# A nanobody against SdpR, change by change

Our starting design was a 126-residue nanobody, modelled against the transcriptional repressor SdpR from Planctomycetota. Every structure and binding effect you will meet here was predicted by computation, and none was measured.

The target sequence: MAEPSRTPEIECAVFLKALGDPLRLQIVRGLQSGPLSVSDIALSLDQEIGVVSHHLRVLFHAHVVTTQRDGKFIYYSLSEDLLNPRTRKQLLDFGCCKLDIGPMTTH

The starting nanobody: QVQLQESGGGLVQAGGSLTLSCAVSGLTADESYVGWFRQAPGKEREFVAAINWNRGRTYYTDSVKGRFTISRDNAKNTVFLQMNSLKPEDTAVYYCAAIEIYYDDDDDPGTQKSYWGQGTQVTVSS

Modelled complex:
């Protein structure tokens, strides 16, 4: 008797736990507009740089964000696995579910 | 030492415009931001807009995008906040702020030092 394929609910729960914090959701919304350094995020959220760095590590380990080095600065971006350019980065796709985080703000 | 001298507040009717200025000197950090935060009575201070002094990138809180523009004049070390289409909810004390970021090494999030002006009242009447 074949076992059913493993459900995606376990993977979705990992992402939802990582996003289950008001500050981490604010960080994700800020990243909708493009890559930001830890200091950019701390500034815009009026938060201590160490607090923001902690939350970015949680998001990184959950694969919600990726990093890229530019000189001495590390920039964080939303993972491309979660984004669809046609939705203007408004929907995060976790496989088993999608989260609408609101429209991307423009400059 | 970092010094901030701000000006430009006042009373204006809804739909009107106002320009804030902040003269800045003494920035020495690896990376700095200069801009404005605001605080309405009974509310927490909130970020409004800033410029990264080193890279020139600008940042705005969502509620002011499209209405406020931050700019600088590097020759005079002055930052301007042009506020258009003002609303009563923009009423607050506006603080010029400078935020210096010091990096220790690759894995350290760094430290920050914040400097604040005295604040200038912006009042938007209906």
């Amino acid at each position: 008797m074949a076992e059913p394929s493993r459900t995606p609910e376990i993977e979705c729960a990992v992402f939802l736990k990582a996003l289950g914090d008001p500050l981490r959701l604010q960080i994700v919304r800020g990243l909708q507009s493009g890559p930001l350094s830890v200091s950019d995020i701390a500034l815009s959220l009026d938060q201590e740089i160490g607090v923001v760095s902690h939350h970015l590590r949680v998001l990184f380990h959950a694969h919600v964000v990726t990093t890229q080095r530019d000189g001495k600065f590390i920039y964080y971006s939303l993972s491309e696995d979660l984004l669809n350019p046609r939705t203007r980065k408004q929907l995060l796709d976790f496989g088993c579910c999608k989260l609408d985080i609101g429209p991307m703000t423009t400059h | 030492q970092v010094q901030l001298q701000e000006s430009g507040g006042g009373l204006v009717q809804a739909g009107g415009s106002l320009t804030l200025s902040c003269a800045v000197s003494g920035l020495t950090a690896d990376e700095s931001y200069v801009g404005w935060f605001r605080q309405a009575p009974g509310k927490e201070r909130e970020f409004v807009a800033a410029i990264n002094w080193n890279r020139g990138r600008t940042y705005y809180t969502d509620s002011v995008k499209g209405r406020f523009t931050i700019s600088r004049d590097n020759a005079k070390n002055t930052v301007f906040l042009q506020m258009n289409s003002l609303k009563p909810e923009d009423t607050a004390v506006y603080y010029c702020a400078a935020i210096e970021i010091y990096y220790d090494d690759d894995d350290d999030p760094g430290t920050q030092k914040s400097y604040w002006g005295q604040g200038t009242q912006v009042t938007v009447s209906s």

We count residues straight along each chain, without an antibody numbering scheme. The nanobody sat across a helical stretch of the target bearing Ser39, Asp40 and Leu43. From CDR1, its Glu31 and Tyr33 hydrogen-bonded to the target's Ser39. From CDR2, its Arg55 and Tyr59 met the target's Asp40. In CDR3, its Ile101 rested on the target's Ser39 and Ile49, and its Tyr103 on the target's Phe73. The framework joined in too, with Phe37, Arg45 and Phe47 covering the target's Leu43, Ser44 and Asp46.

In each round, a script changed the best design so far, which we'll call the reference. Changes always name nanobody positions.

## 1. Y59F/I101V

We begin with Y59F in CDR2 and I101V in CDR3, and computed binding went up. Without a hydroxyl, the binder's Phe59 gave up the hydrogen bond to the target's Asp40, but its ring still lay against Asp40 and Leu43. The smaller Val101 kept isoleucine's contacts with the target's Ser39 and Ile49, and the binder's Gln112 now reached Ile49 as well. We can't divide the credit between two simultaneous changes. Both entered the reference.

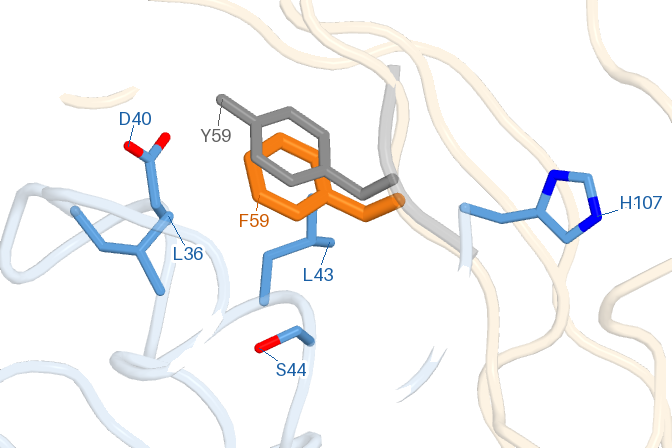
Y59F beside the target's Leu36, Asp40, Leu43 and Ser44, with the old side chain in gray, the new one in orange and target residues in blue. Only one of the repeated predictions is pictured each time, with dashes for its possible hydrogen bonds; the discussion ignores those that don't recur across predictions.

## 2. Y33L

Y33L, in CDR1, brought a large predicted loss. The binder's Tyr33 had hydrogen-bonded to the target's Ser39 and Asp40 while lying against Leu43. With leucine there, the complex could not be placed reliably. Perhaps a branched, nonpolar side chain took up room beside those polar residues while offering them no partner. We kept the reference.

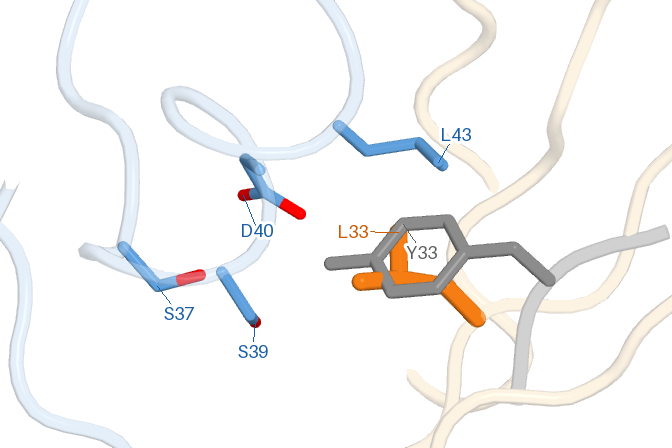
Y33L near the target's Ser37, Ser39, Asp40 and Leu43.

## 3. E31D

With E31D, also in CDR1, computed binding rose. The binder's Glu31 had held its negative charge close to the target's Asp40, another acid. Aspartate, one methylene shorter, kept the hydrogen bond to the target's Ser39 and the contact with Phe73, but lost that close approach. The likely benefit was less repulsion with the useful contacts intact. Asp31 was carried forward.

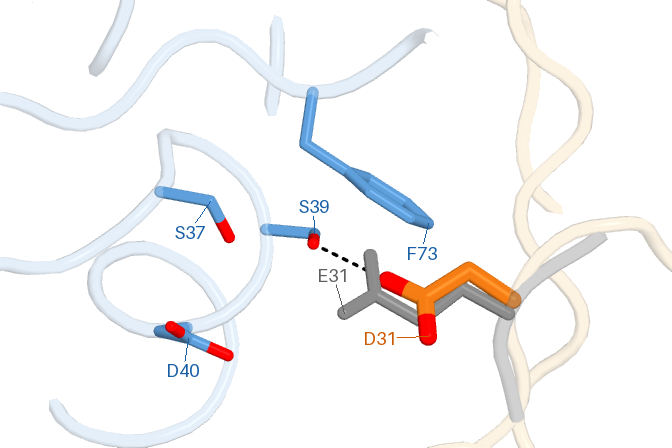
E31D with the target's Ser37, Ser39, Asp40 and Phe73.

## 4. F59G

Next came F59G in CDR2, and computed binding went down sharply. The binder's phenylalanine had covered the target's Asp40 and Leu43, whereas the glycine variant had no dependable pose. Glycine removes the whole ring and loosens the backbone, and either effect could have mattered. The reference kept Phe59.

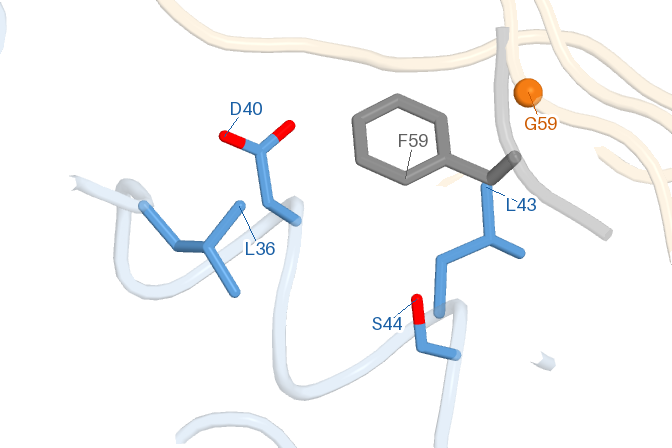
F59G facing the target's Leu36, Asp40, Leu43 and Ser44.

## 5. R55G/V101I

Combining R55G in CDR2 with V101I in CDR3 produced a large predicted loss. The binder's Arg55 had formed a salt bridge with the target's Asp40 and a hydrogen bond to Tyr75, while Val101 lay on the target's Ser39 and Ile49. No trustworthy arrangement emerged for the variant. Since the starting design had accommodated Ile101, suspicion falls on the glycine, though this round didn't isolate it. Neither change was kept.

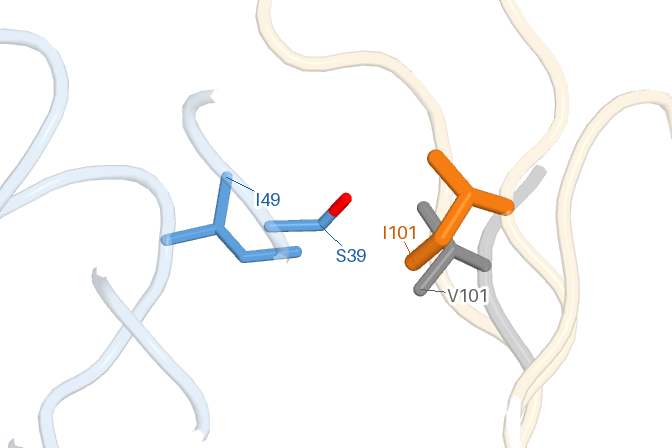
V101I beside the target's Ser39 and Ile49.

## 6. A50F

For A50F, in CDR2, computed binding fell a long way. Like the alanine before it, the binder's Phe50 touched the target's Leu43. But the binder's Phe59 lost its own contact with that leucine, and a new one between framework Lys65 and the target's His107 evidently didn't compensate. The added ring probably crowded a spot where a methyl group was enough. Ala50 stayed.

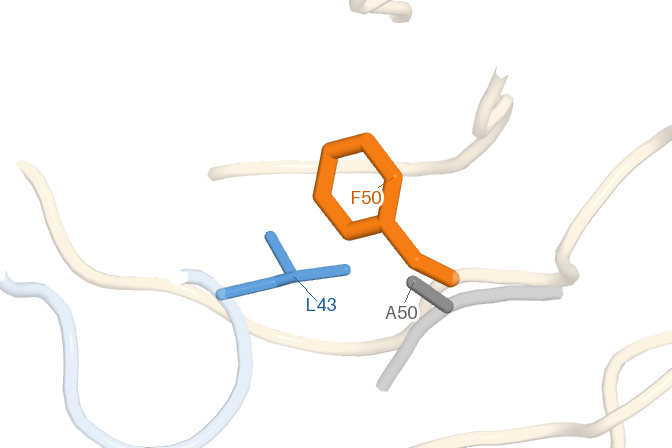
A50F next to the target's Leu43.

## 7. Y33A/N54I

Y33A in CDR1 and N54I in CDR2 together gave a predicted gain. The binder's Ala33 gave up tyrosine's hydrogen bonds and touched only the target's Ser39. Its Asn54 had had no consistent partner, but Ile54 settled against the target's Phe73, a natural match of nonpolar surfaces.

Notice that the whole pose moved. The binder's Asp31 gained a hydrogen bond to the target's Ser37 and another, through its backbone, to Ser39, while its Asp30 came against the target's Lys72. Meanwhile the binder's Phe47 and Ala50 left the target's Leu43, and its Arg55 lost the salt bridge to Asp40. So the tyrosine's bonds were dispensable in this setting, and alanine may have allowed a repositioning that leucine could not. We can credit only the pair, and both were carried forward.

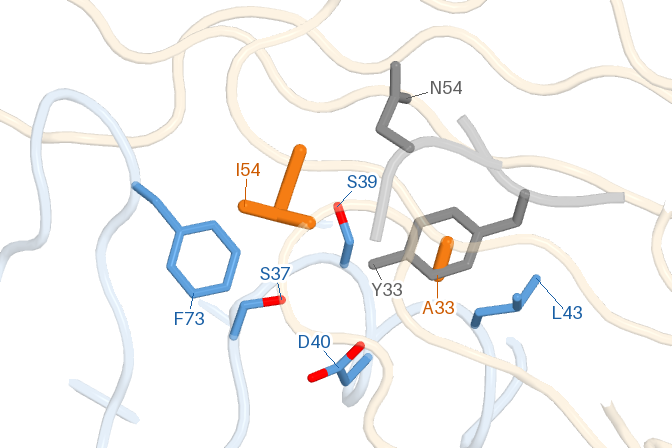
Y33A/N54I among the target's Ser37, Ser39, Asp40, Leu43 and Phe73.

## 8. D107G

Computed binding went down with D107G in CDR3. In the reference, the binder's Asp107 formed a salt bridge with the target's Arg69 and rested on Ile74. Glycine managed only a backbone hydrogen bond to that arginine. Some contacts appeared elsewhere, but the binder's Val101 left the target's Val38 and its Pro109 left Ser53. The acid seems to have helped anchor the loop, and the reference retained it.

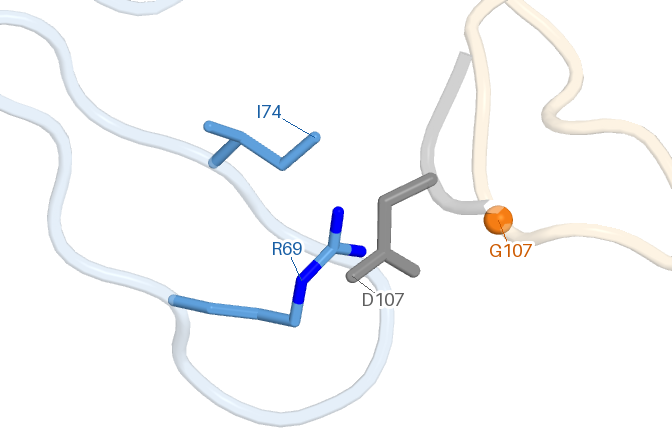
D107G opposite the target's Arg69 and Ile74.

## 9. G35L

Back in CDR1, G35L led to a large predicted loss. The binder's Gly35 had only grazed the target's Leu43, and with leucine in its place no convincing pose was found. So faint a contact doesn't explain the result, though there may simply have been no room for a side chain. The change was dropped.

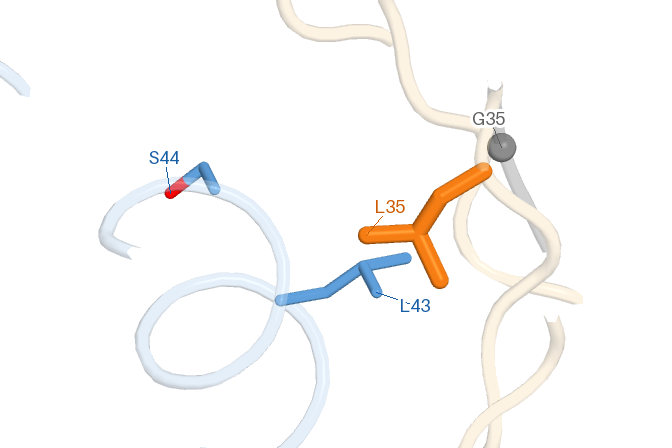
G35L, with the variant laid onto the earlier design's pose, near the target's Leu43 and Ser44.

## 10. V34W/R57T

When V34W in CDR1 was paired with R57T in CDR2, computed binding declined. The binder's Trp34, for all its size, brushed the target's Leu43 as lightly as valine had. Its Arg57 had stretched along the target's Ser33, Gly34 and Leu36, hydrogen-bonding to the backbone at Gly30, Gly34 and Pro35. The short threonine lost all of this and scarcely reached the target's Asp40. That is a plausible cause, although the tryptophan may have contributed. We kept neither.

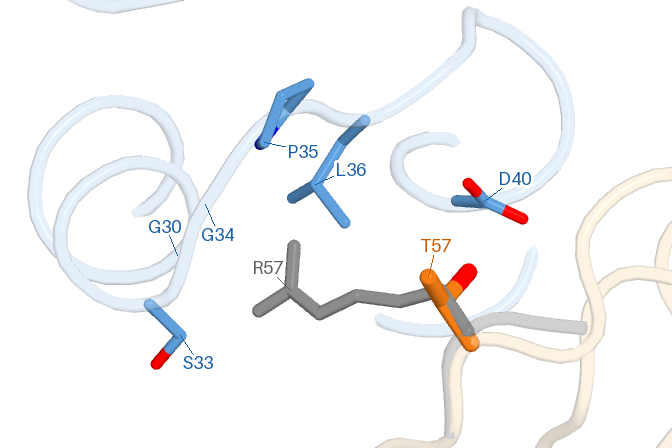
R57T with the target's Gly30, Ser33, Gly34, Pro35, Leu36 and Asp40.

## 11. F59Y

F59Y restored the original CDR2 residue, and computed binding went up. The binder's Phe59 had been lying on the target's Asp40 and Ser44. Tyrosine kept those contacts, added the target's Leu36 and hydrogen-bonded to Asp40, as a hydroxyl beside a carboxylate readily does. Think back to round 1: that predicted gain may have come from Val101, or the hydroxyl may have become more useful once the pose shifted. Tyr59 joined the reference.

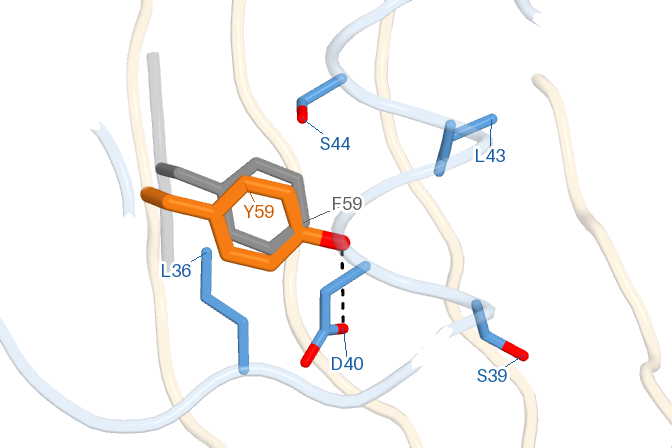
F59Y against the target's Leu36, Ser39, Asp40, Leu43 and Ser44.

## 12. D30S/D107S

Two acids became serines, D30S in CDR1 and D107S in CDR3, and the result was a predicted loss. The binder's Ser30 no longer lay on the target's Lys72 and made only a glancing contact with Phe73. Its Ser107 hydrogen-bonded to the target's Arg69, but without the salt bridge or the contact with Ile74. As in round 8, the binder's Pro109 left the target's Ser53. Both acids had faced basic residues, so either removal could have been costly. The reference stood.

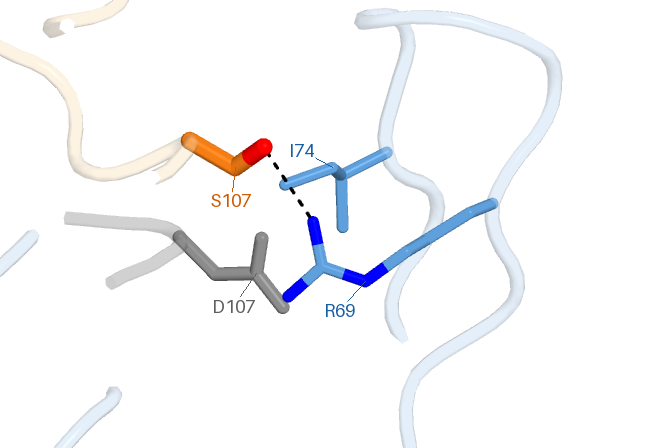
D107S beside the target's Arg69 and Ile74.

## 13. D31E

Computed binding dropped steeply with D31E in CDR1. The binder's Glu31 still hydrogen-bonded to the target's Ser37 and Ser39, but the backbone-mediated bonds with Ser39 disappeared. Nearby, the binder's Ala33, Asn52 and Val101 lost their contacts with the target's Ser39, Phe73 and Val38, respectively. The charge was identical, so length is the likely explanation: an extra methylene may have held the loop away from the target. Asp31 remained.

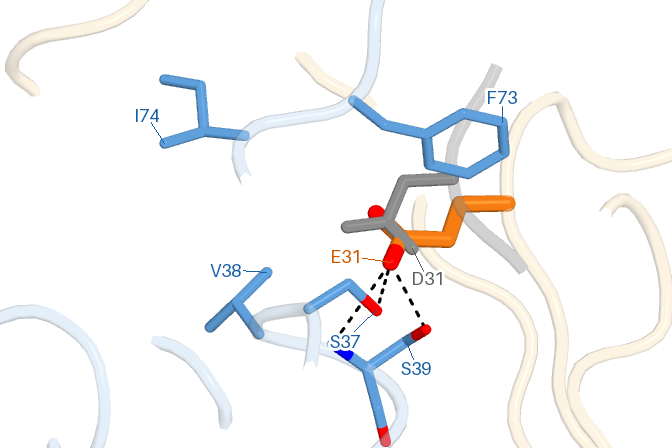
D31E near the target's Ser37, Val38, Ser39, Phe73 and Ile74.

## 14. D30Y/D107S

D30Y in CDR1, together with D107S in CDR3, sent computed binding far down. The binder's aspartates had met the target's Lys72 and Arg69, and this variant could not be positioned with confidence. Round 12 carried the same Ser107 with a smaller predicted loss, which suggests that a bulky ring at position 30 was harder to accommodate than serine, at least in this pairing. Both changes were discarded.

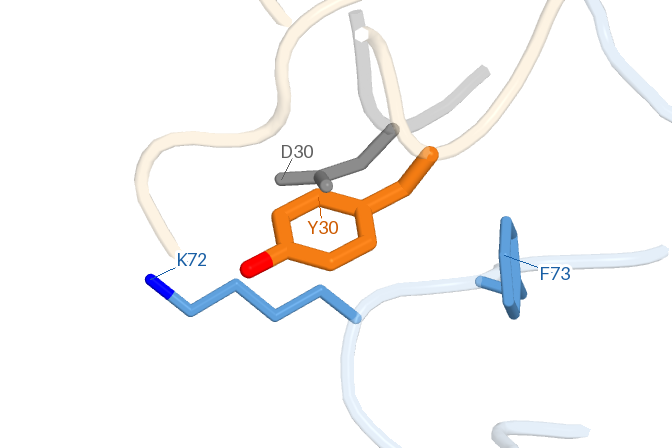
D30Y next to the target's Lys72 and Phe73.

## 15. D31E/A33Y

D31E/A33Y put back two original CDR1 residues, for a large predicted loss. The pose shifted and several early features returned. The binder's Tyr33 bonded to the target's Ser39 and Asp40, its Arg55 paired with Asp40, and its Phe47 and Ala50 touched Leu43. But its Glu31 again sat close to the like charge of the target's Asp40, and its Asn52 lost hydrogen bonds to the target's Ser37 and Asp40. Glu31 alone had already brought a large predicted loss, so we can't say what the tyrosine cost, only that it offered no rescue. The reference was unchanged.

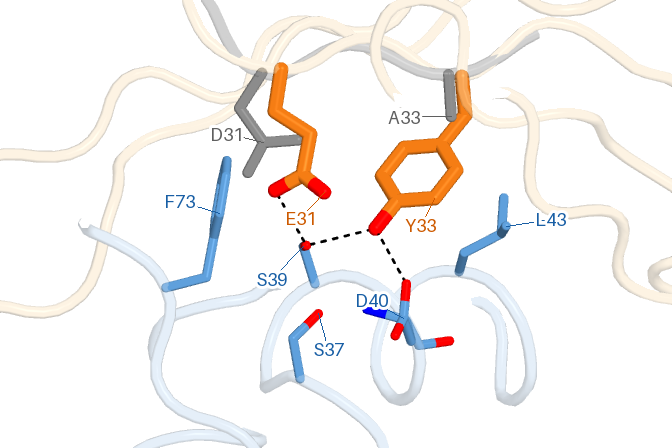
D31E/A33Y, with the old binder laid onto the new pose, among the target's Ser37, Ser39, Asp40, Leu43 and Phe73.

## 16. D31E/D107Y

With D31E in CDR1 and D107Y in CDR3, computed binding went down heavily. The binder's Asp31 had gripped the target's Ser37 and Ser39, and its Asp107 had paired with Arg69. With both replaced, no reliable pose emerged. Disturbing two anchors at once may explain that, but the tyrosine's own share is unknown. Neither change went forward.

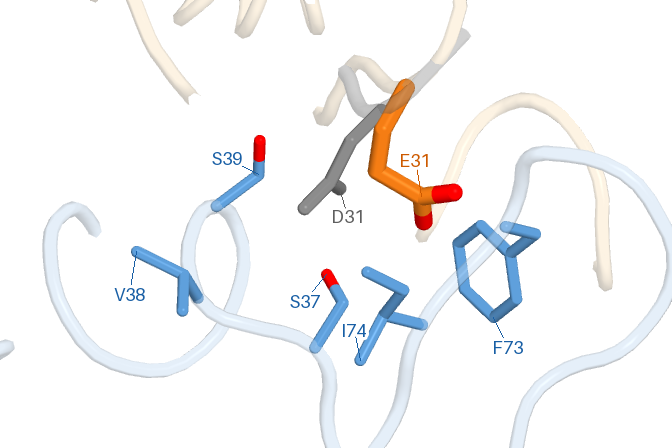
D31E, with the variant laid onto the earlier design's pose, near the target's Ser37, Val38, Ser39, Phe73 and Ile74.

## 17. D31N

D31N swapped the CDR1 acid for its amide, and the predicted loss was large. The binder's Asn31 kept hydrogen bonds to the target's Ser37 and Ser39, yet lost the backbone-mediated ones. The binder's Ala33 also left the target's Ser39, and its Asn52 and Arg55 left Phe73. Similar size was apparently insufficient. A carboxylate accepts hydrogen bonds at both oxygens, whereas an amide turns one of them into a donor, which may suit this site poorly. We kept aspartate.

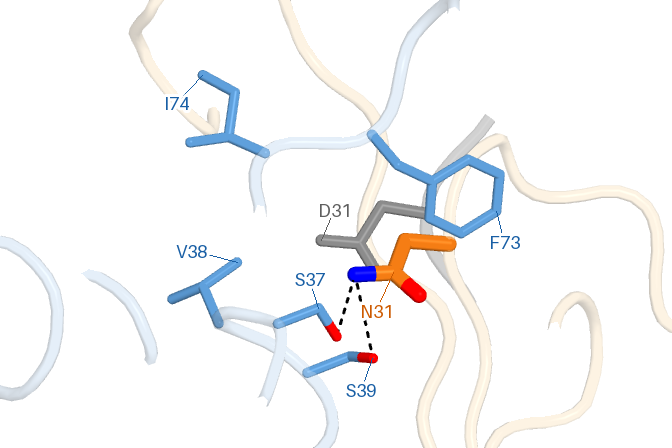
D31N with the target's Ser37, Val38, Ser39, Phe73 and Ile74.

## 18. D31H

At the same position, D31H lowered computed binding greatly. Where the binder's aspartate had nestled against the target's Ser37, Ser39 and Phe73, histidine left us without a credible pose. Its ring is bulkier and lacks the negative charge, so it presumably missed on both shape and chemistry. Asp31 stayed in the reference.

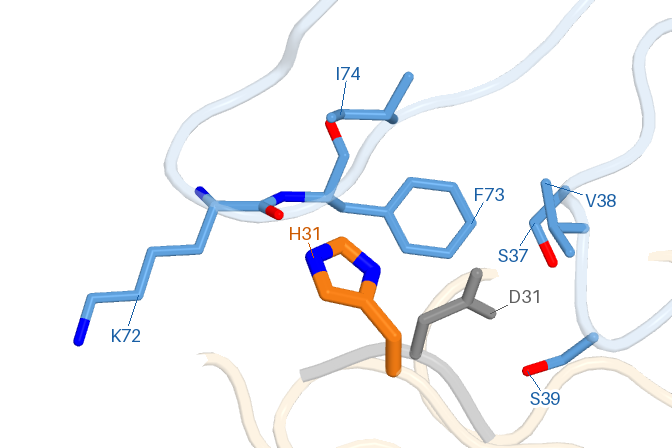
D31H, with the variant laid onto the earlier design's pose, near the target's Ser37, Ser39, Lys72 and Phe73.

## 19. I54Y/R55K

The neighbouring CDR2 changes I54Y/R55K gave a predicted loss. The binder's Tyr54 lay on the target's Phe73, as isoleucine had. Its Lys55 preserved the arginine's salt bridge, which in this pose was with the target's Asp70, stayed on Phe73 and added Tyr75. The contacts at those two positions don't explain the outcome. Elsewhere, however, the binder's Asp31 lost its backbone bond to the target's Ser39, and its Asn52 left Phe73, hinting at a disturbed fit. The pair was not adopted.

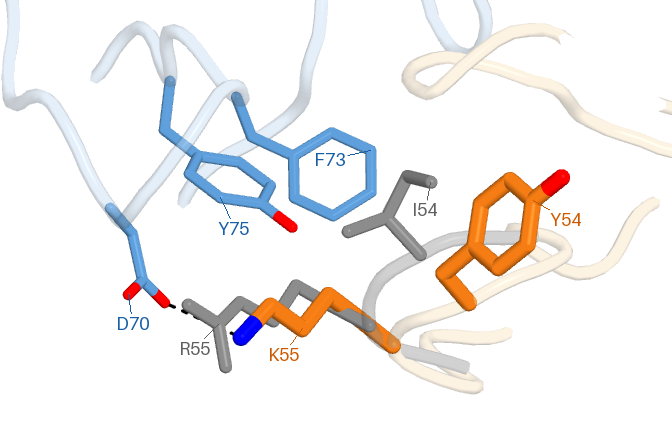
I54Y/R55K beside the target's Asp70, Phe73 and Tyr75.

## What this target wants

The best design overall was the reference from round 11, which differed from the start by E31D/Y33A/N54I/I101V. Its computed binding was far above the starting design's, although the modelled interface carried only moderate confidence.

The final nanobody: QVQLQESGGGLVQAGGSLTLSCAVSGLTADDSAVGWFRQAPGKEREFVAAINWIRGRTYYTDSVKGRFTISRDNAKNTVFLQMNSLKPEDTAVYYCAAIEVYYDDDDDPGTQKSYWGQGTQVTVSS

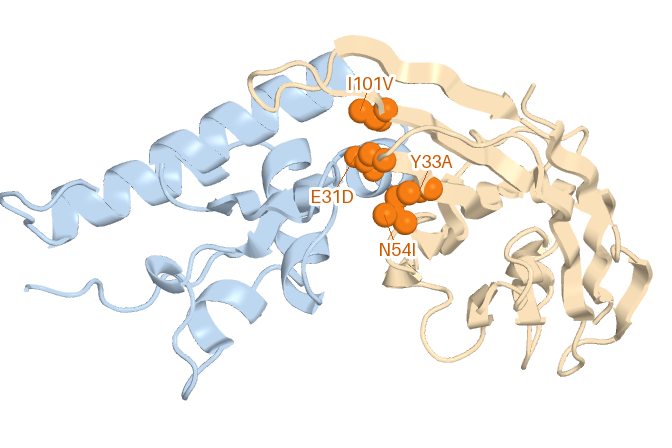
The whole final complex, with the target in pale blue, the binder in pale orange and the side chains that differ from the start as orange spheres.

So what should you take away? Above all, the predictions favored aspartate at binder position 31, a short acid bonded to the target's Ser37 and Ser39. They favored tyrosine at binder position 59, supplying both a ring and a hydroxyl for the target's Asp40. They also favored a small residue at 33 combined with a nonpolar one at 54, the latter lying on the target's Phe73.

Around that centre, the preferred binder had Val101 on the target's Val38 and Ile49, and a long Arg57 reaching the target's loop backbone. Its charges complemented the target's, with Asp107 facing Arg69, Arg55 facing Asp70 and Asp30 beside Lys72. Of these, only Asp107 was varied alone. The binder's Asn52, Tyr103 and framework contacts also contributed to the modelled interface, but were never changed.

The predictions argued against bulk at binder positions 35 and 50, leucine at 33, glycine at 59 and removal of the acid at 107. At position 31, they disfavored even aspartate's closest relatives, glutamate and asparagine.